User: The target is a bacterial ribosomal subunit interface protein.

Target sequence: MQIQINSDRNIQADERLAEFVRETLQNKLSRFADHVTRIEVHLSDENGHTKHDGNDKRCLLEARPEGMEPIAITEHAATVGQAVSGAADKMQRKLSSAIGKLRDKHTRAGSPDFSEPEAADPVDEVS

Starting minibinder: SELEKRANRMLAGYLYPNTPEEAIKIYEEYLKDPKKFKKLLKDFILSNMPKLKKVKNYKKVVDMIVDKFLEDFKKRYKKELQ

Co-folded model of the target and the binder:
């Protein structure tokens, strides 16, 4: 799963932050790799030192699951790392829900049609 | 261990201060409720490093990792306040 990281001028992005972002997203979202090949990450500081409301760090995640509309989520927090972590949690829940709902609406019989890699491993429990 | 080193890097990233002023604010939040702050870090590690759950006595291991991280965190930011 490819992770693209973009930050605005007010975010001091370095190698440690980039490693943190990639590891966090892989831990939370890699199970969706069959549907999502790329995640875009946009990090920003909305007000820097001239805060109006506090939690000024923002993380925007965008995923483009195959056969579905893009999913975008935003999280605000006091630190960039906290914003990334919260955004990953939200994306995980959104992807789980969206993929589950698509299957339910399409196949009421429980037949796994779209994402079904049919058949490769029929565990033939014949003797 | 490699899992301990990764956990420390993840904790550092989770609290990643963008400026020195933010570092001071993070330290002040820790001082207001150290136990709550520790729980926040433990919950983060358990959620983001699932391989840790495969380690024997992983709850104790996570607790020790976070305690050591907080000790180093306190020393570093105390020095910067001087």
């Amino acid at each position: 799963m490819q992770i693209q990281i973009n930050s605005d001028r007010n975010i001091q992005a370095d190698e440690r932050l980039a490693e943190f972002v990639r590891e966090t997203l892989q831990n939370k979202l890699s199970r969706f790799a069959d549907h999502v090949t790329r995640i875009e990450v946009h990090l920003s500081d909305e007000n820097g030192h001239t805060k109006h409301d506090g939690n000024d760090k923002r993380c925007l995640l965008e995923a483009r699951p195959e056969g579905m509309e893009p999913i975008a989520i935003t999280e605000h927090a006091a630190t960039v790392g906290q914003a990334v972590s919260g955004a990953a949690d939200k994306m995980q829940r959104k992807l789980s829900s969206a993929i589950g709902k698509l299957r339910d609406k399409h196949t009421r019989a429980g037949s796994p049609d779209f994402s079904e890699p049919e058949a490769a491993d029929p565990v033939d429990e014949v003797s | 261990s490699e899992l301990e080193k990764r956990a420390n890097r993840m904790l550092a990233g989770y609290l990643y201060p963008n400026t020195p002023e933010e570092a001071i604010k993070i330290y002040e939040e820790y001082l207001k409720d150290p136990k709550k702050f520790k729980k926040l870090l433990k919950d983060f590690i358990l959620s983001n490093m699932p391989k840790l759950k495969k380690v024997k006595n992983y709850k104790k291991v996570v607790d020790m990792i976070v305690d050591k991280f907080l000790e180093d965190f306190k020393k570093r930011y105390k020095k910067e306040l001087q």

Reply: Every structure and every change in binding described here is a computational estimate, not a measurement.

User: What do the binder swaps M10K and Y14N do?

Reply: Computed binding goes down sharply. In the baseline, both residues rest against target F20, with M10 also touching target E23 and Y14 target Q82 and S85. The variant has no reliable pose. Lost hydrophobic cover for F20 is a likely cause, though the swaps cannot be judged separately.

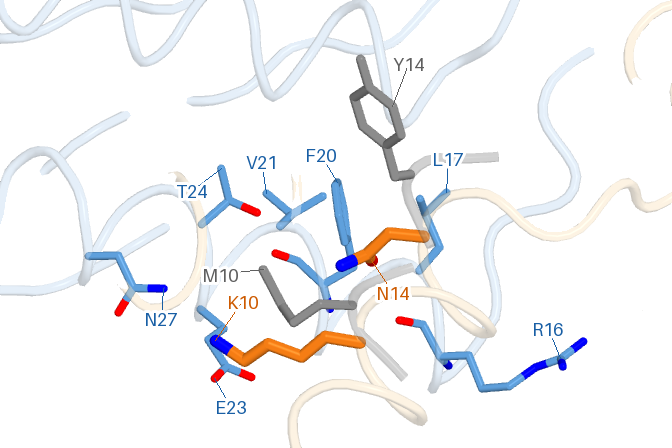
Y14N and M10K overlaid on the baseline pose near target F20 and E23, with old side chains gray, new ones orange and target residues blue. Each close-up shows one of several predicted models, with close polar atoms joined by dashes; a bond that most other predictions lack is treated as absent in the text.

User: What about Y14I alone?

Reply: Y14I sends computed binding far down, and the binder's placement becomes uncertain. Isoleucine is hydrophobic, but its branched shape probably cannot replace a broad ring lying against target F20, Q82 and S85.

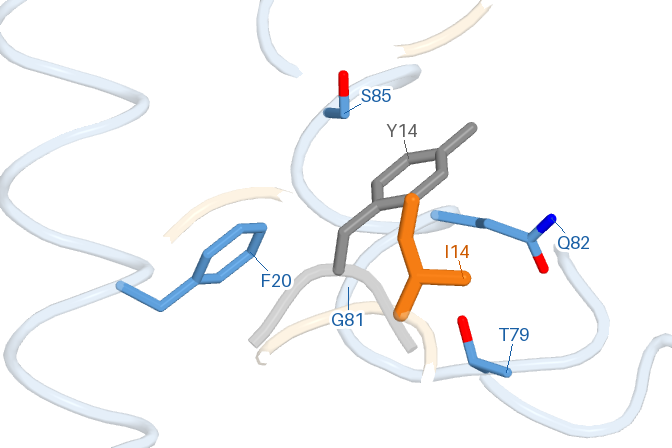
Y14I beside target F20, Q82 and S85.

User: And Y14R with K25R?

Reply: Computed binding goes down steeply, leaving no dependable pose. Binder K25 has no stable target contact, so suspicion falls on putting a flexible, charged chain where tyrosine meets target F20.

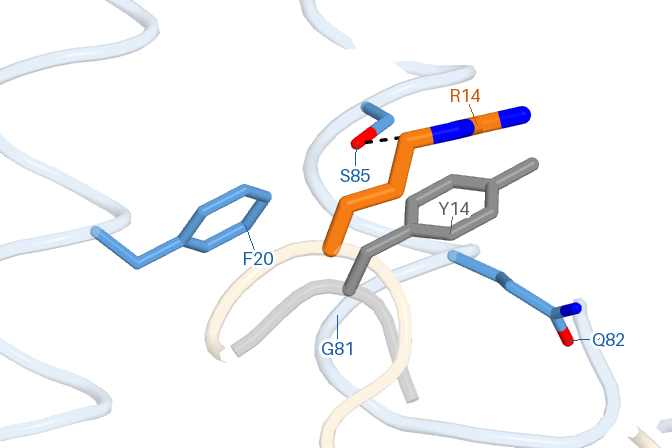
Y14R near target F20, Q82 and S85.

User: How does the step with L15M and P50V fare?

Reply: Computed binding goes down. Binder residue 15 only grazes target T79 and Q82 before and after, and residue 50 has no lasting contact either way. The contacts do not explain this loss.

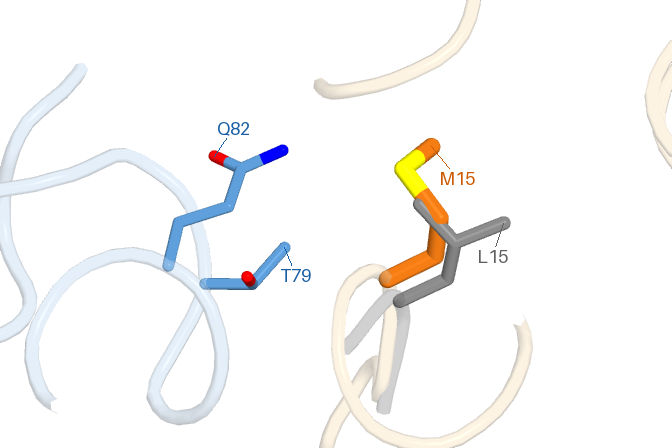
L15M beside target T79 and Q82.

User: What happens with Y16N and N18L in the binder's loop?

Reply: The pair takes computed binding down. Y16 lies against target D14 and L17 and hydrogen-bonds to D14 and the Q12 backbone, while binder N18 bonds to the target backbone at N10 and Q12. The new contacts are uncertain, but asparagine offers less packing surface than tyrosine, and leucine's side chain cannot form hydrogen bonds.

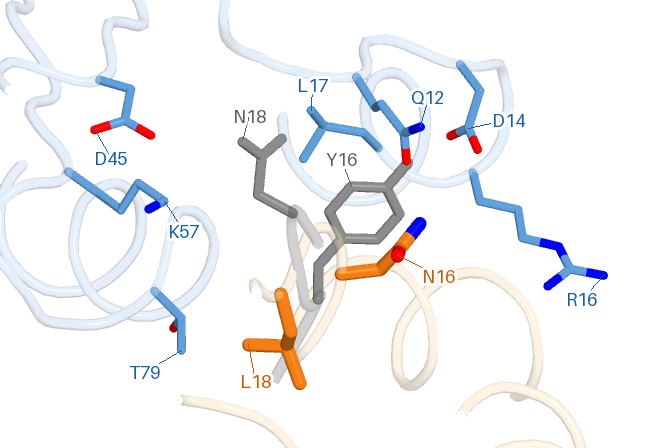
Y16N and N18L near target Q12, D14 and L17.

User: What about S47E and N48K in the third helix?

Reply: Computed binding goes down a long way. S47 hydrogen-bonds to target K28, and the N48 backbone to target N27. Glutamate might seem a natural partner for K28, yet no convincing pose emerges. This spot may have little room for long, charged side chains.

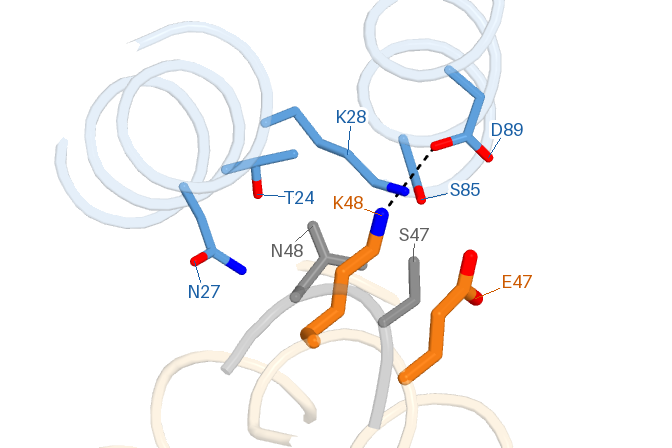
S47E and N48K near target N27, K28 and D89.

User: And K25I with F44K?

Reply: Computed binding goes down heavily, and the complex cannot be placed reliably. K25 has no regular partner on the target, whereas F44 sits against target F20 and S85. Replacing that ring with a charge probably spoils the nonpolar packing.

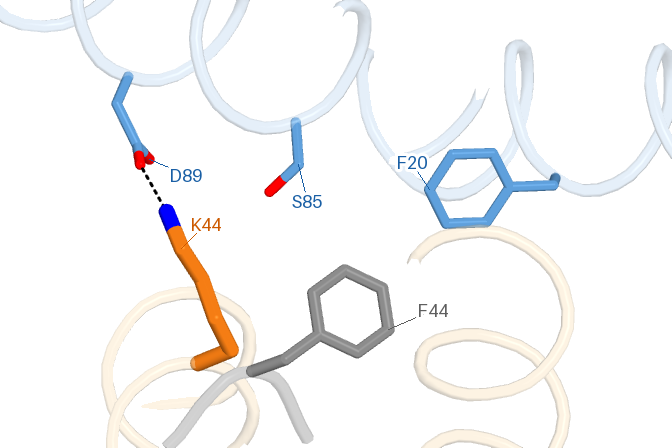
F44K beside target F20, S85 and D89.

User: What comes of Y14A and E22Y?

Reply: Computed binding goes far down, with no trustworthy pose. Alanine removes the ring facing target F20. Tyrosine cannot keep E22's salt bridge to target K57, although it removes a like charge near target D45. Either swap could contribute, but every replacement of Y14 so far accompanies a large loss.

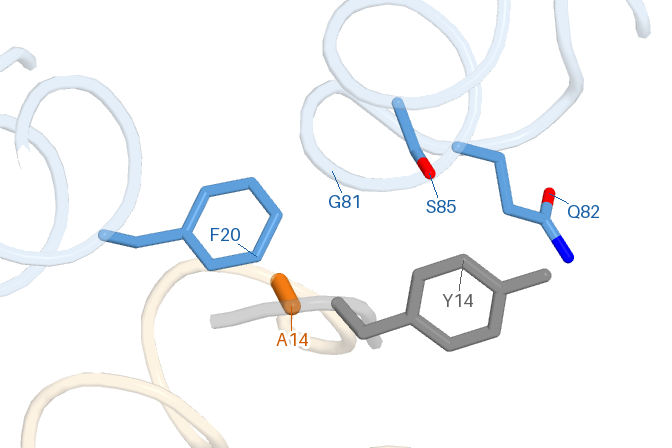
Y14A near target F20, Q82 and S85.

User: How about Y16M with E29S?

Reply: Computed binding goes up, and both swaps enter the baseline. M16 gives up tyrosine's contacts with target Q12, D14 and L17 and leans on target R16. Binder N18 gains a hydrogen bond to target D45, while Y14 loses its backbone bond to target Q82. Flexible methionine may suit the nonpolar stem of R16. Binder residue 29 makes no consistent contact, but its contribution cannot be excluded.

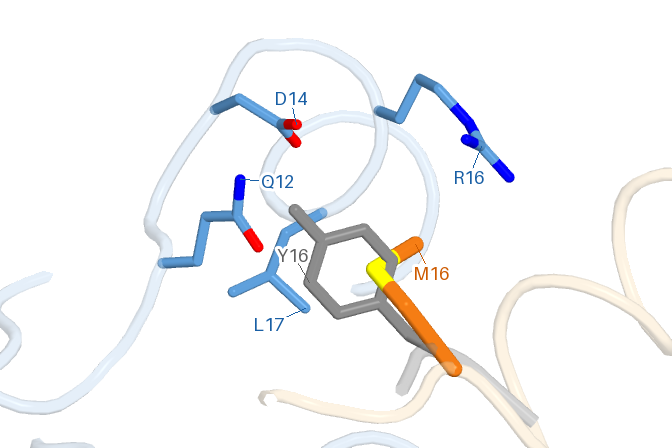
Y16M among target Q12, D14, R16 and L17.

User: What does S47Q do to that baseline?

Reply: It brings computed binding down. Serine's hydrogen bond to target K28 disappears, and glutamine merely brushes target K28 and D89. The shorter side chain seems better placed to make that bond.

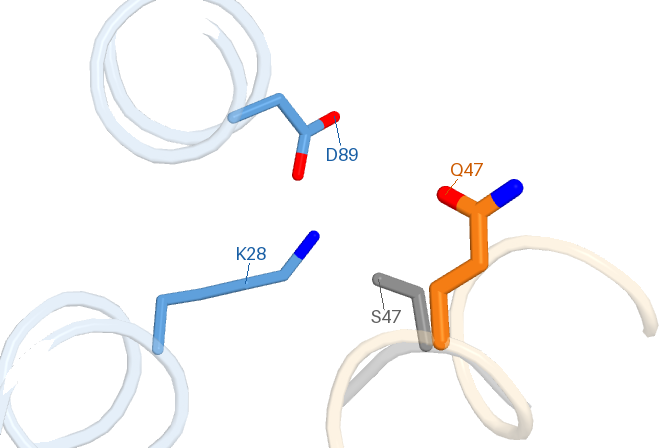
S47Q beside target K28 and D89.

User: And N18Y?

Reply: With N18Y, computed binding goes down. Asparagine hydrogen-bonds to the target's D45 and its backbone at N10 and Q12, and touches target K57. Tyrosine instead settles against target I11, Q12 and V80, which apparently does not repay the lost polar contacts.

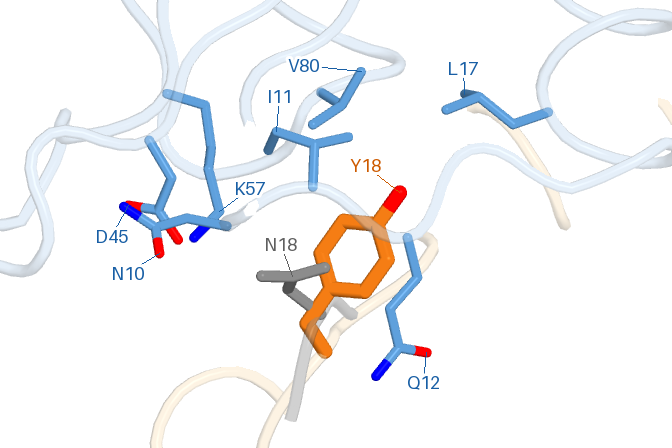
N18Y near target N10, I11, Q12, D45 and V80.

User: What follows from M10R and K42R?

Reply: Computed binding goes up, so both are carried forward. R10 keeps methionine's packing against target F20, E23 and T24, and adds a salt bridge to E23 and a hydrogen bond to T24. Binder residue 42 has no persistent contact either way. R10's long stem and charged tip are the likelier explanation, though this step does not isolate them.

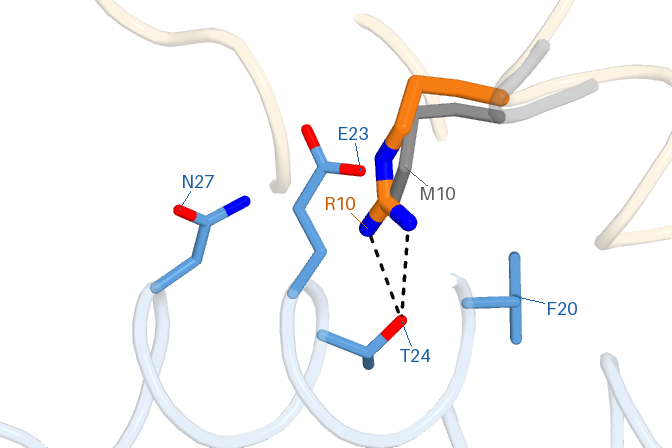
M10R beside target F20, E23 and T24.

User: What about R10H with M16D?

Reply: Computed binding goes down markedly, and the pose is unresolved. Histidine is shorter and mostly uncharged, so it probably cannot reproduce arginine's bonds to target E23 and T24. Aspartate could attract target R16, but lacks the nonpolar surface that methionine lays against it.

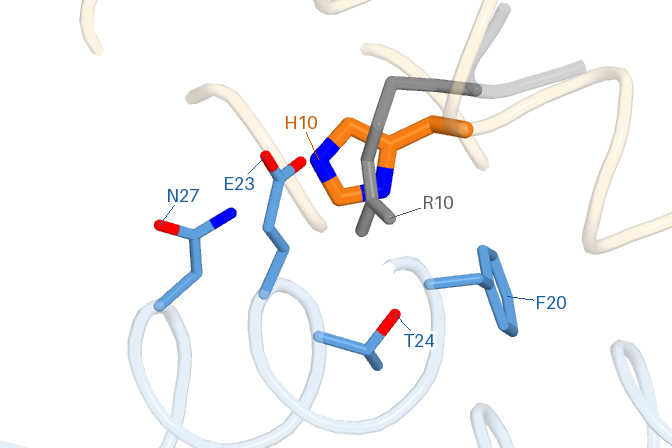
R10H near target F20, E23 and T24.

User: And R10K with L15Q?

Reply: This step drives computed binding far down. K10 retains the salt bridge to target E23 but loses the packing on target F20, E23 and T24 and the hydrogen bond to T24. Q15 hydrogen-bonds to target Q82, which leucine only skims. The binder also shifts, breaking the R6 salt bridge to target E23, the M16 contact with target R16 and the N18 bond to target Q12. Positive charge alone may be insufficient at position 10, though Q15 could also cause the shift.

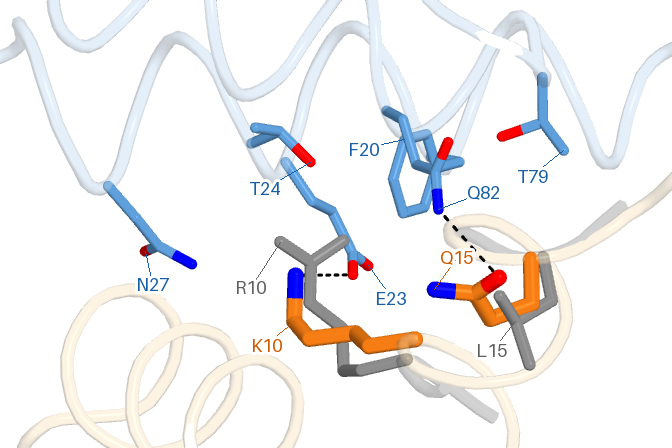
R10K and L15Q near target F20, E23, T24 and Q82.

User: What does I24V do?

Reply: Computed binding goes up, and V24 joins the baseline. Neither side chain at this position in the binder's second helix steadily touches the target, so the contacts leave the gain unexplained.

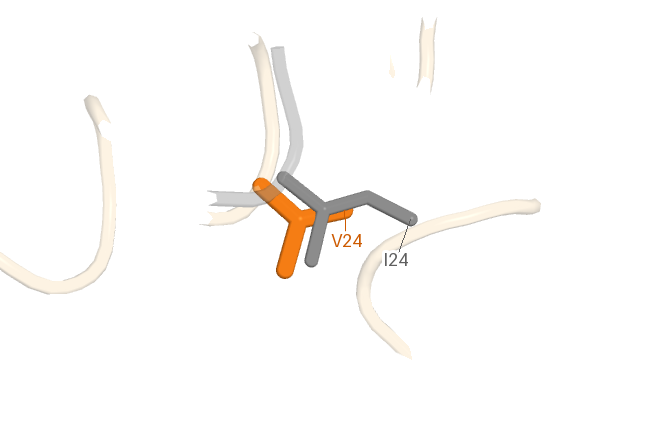
I24V, with no target residue close enough to show.

User: How do G13I and M16V fare?

Reply: Computed binding goes down sharply, without a credible pose. G13 lightly touches target F20 and G81, where isoleucine may be too bulky. Valine may also fall short of target R16 and L17, both of which M16 reaches in this baseline.

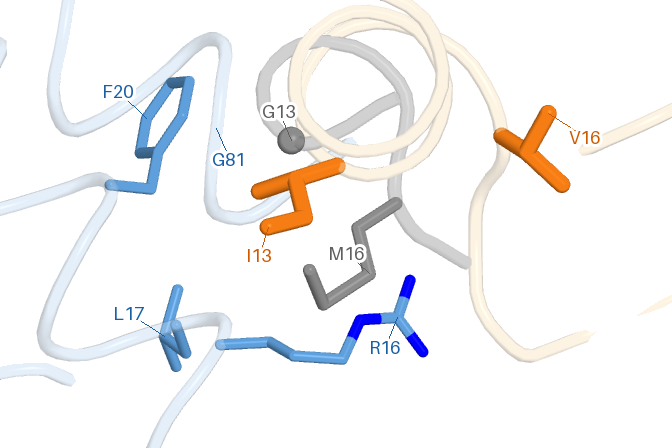
G13I and M16V near target R16, L17, F20 and G81.

User: Which design comes out best overall?

Reply: The one carrying M10R, Y16M, I24V, E29S and K42R. Its computed binding is far above the start's, and its interface is predicted with confidence.

Final sequence: SELEKRANRRLAGYLMPNTPEEAVKIYESYLKDPKKFKKLLRDFILSNMPKLKKVKNYKKVVDMIVDKFLEDFKKRYKKELQ

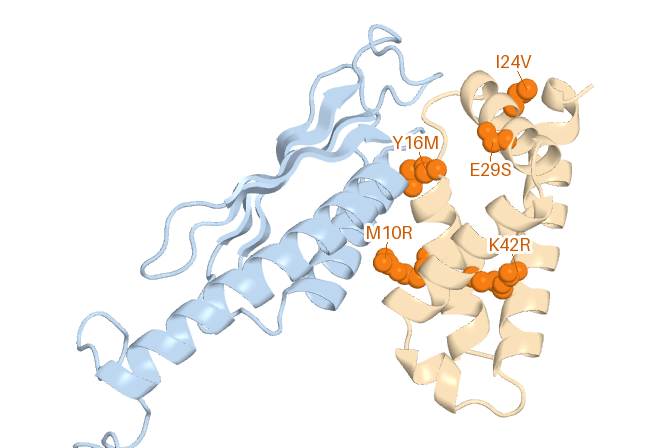
The final complex, with the target pale blue, the binder pale orange and side chains that differ from the start as orange spheres.

User: What does this target want from a binder?

Reply: The predictions favor aromatic rings at binder positions 14 and 44 against target F20 and S85, and arginine at 10, which covers target F20 while bonding to E23 and T24. In the binder's loop, they favor methionine at 16 against target R16 and L17, and asparagine at 18 to bond with the target backbone. A small serine at 47 suits target K28. The best design also keeps salt bridges from R6 to target E23 and from E22 to target K57.

The clearest things to avoid, judging by single swaps, are losing the ring at 14 and enlarging the small hydrogen-bonding residues at 18 and 47. Paired swaps argue more tentatively against charge at 44, lysine or histidine at 10, shorter side chains at 16 and bulk at 13.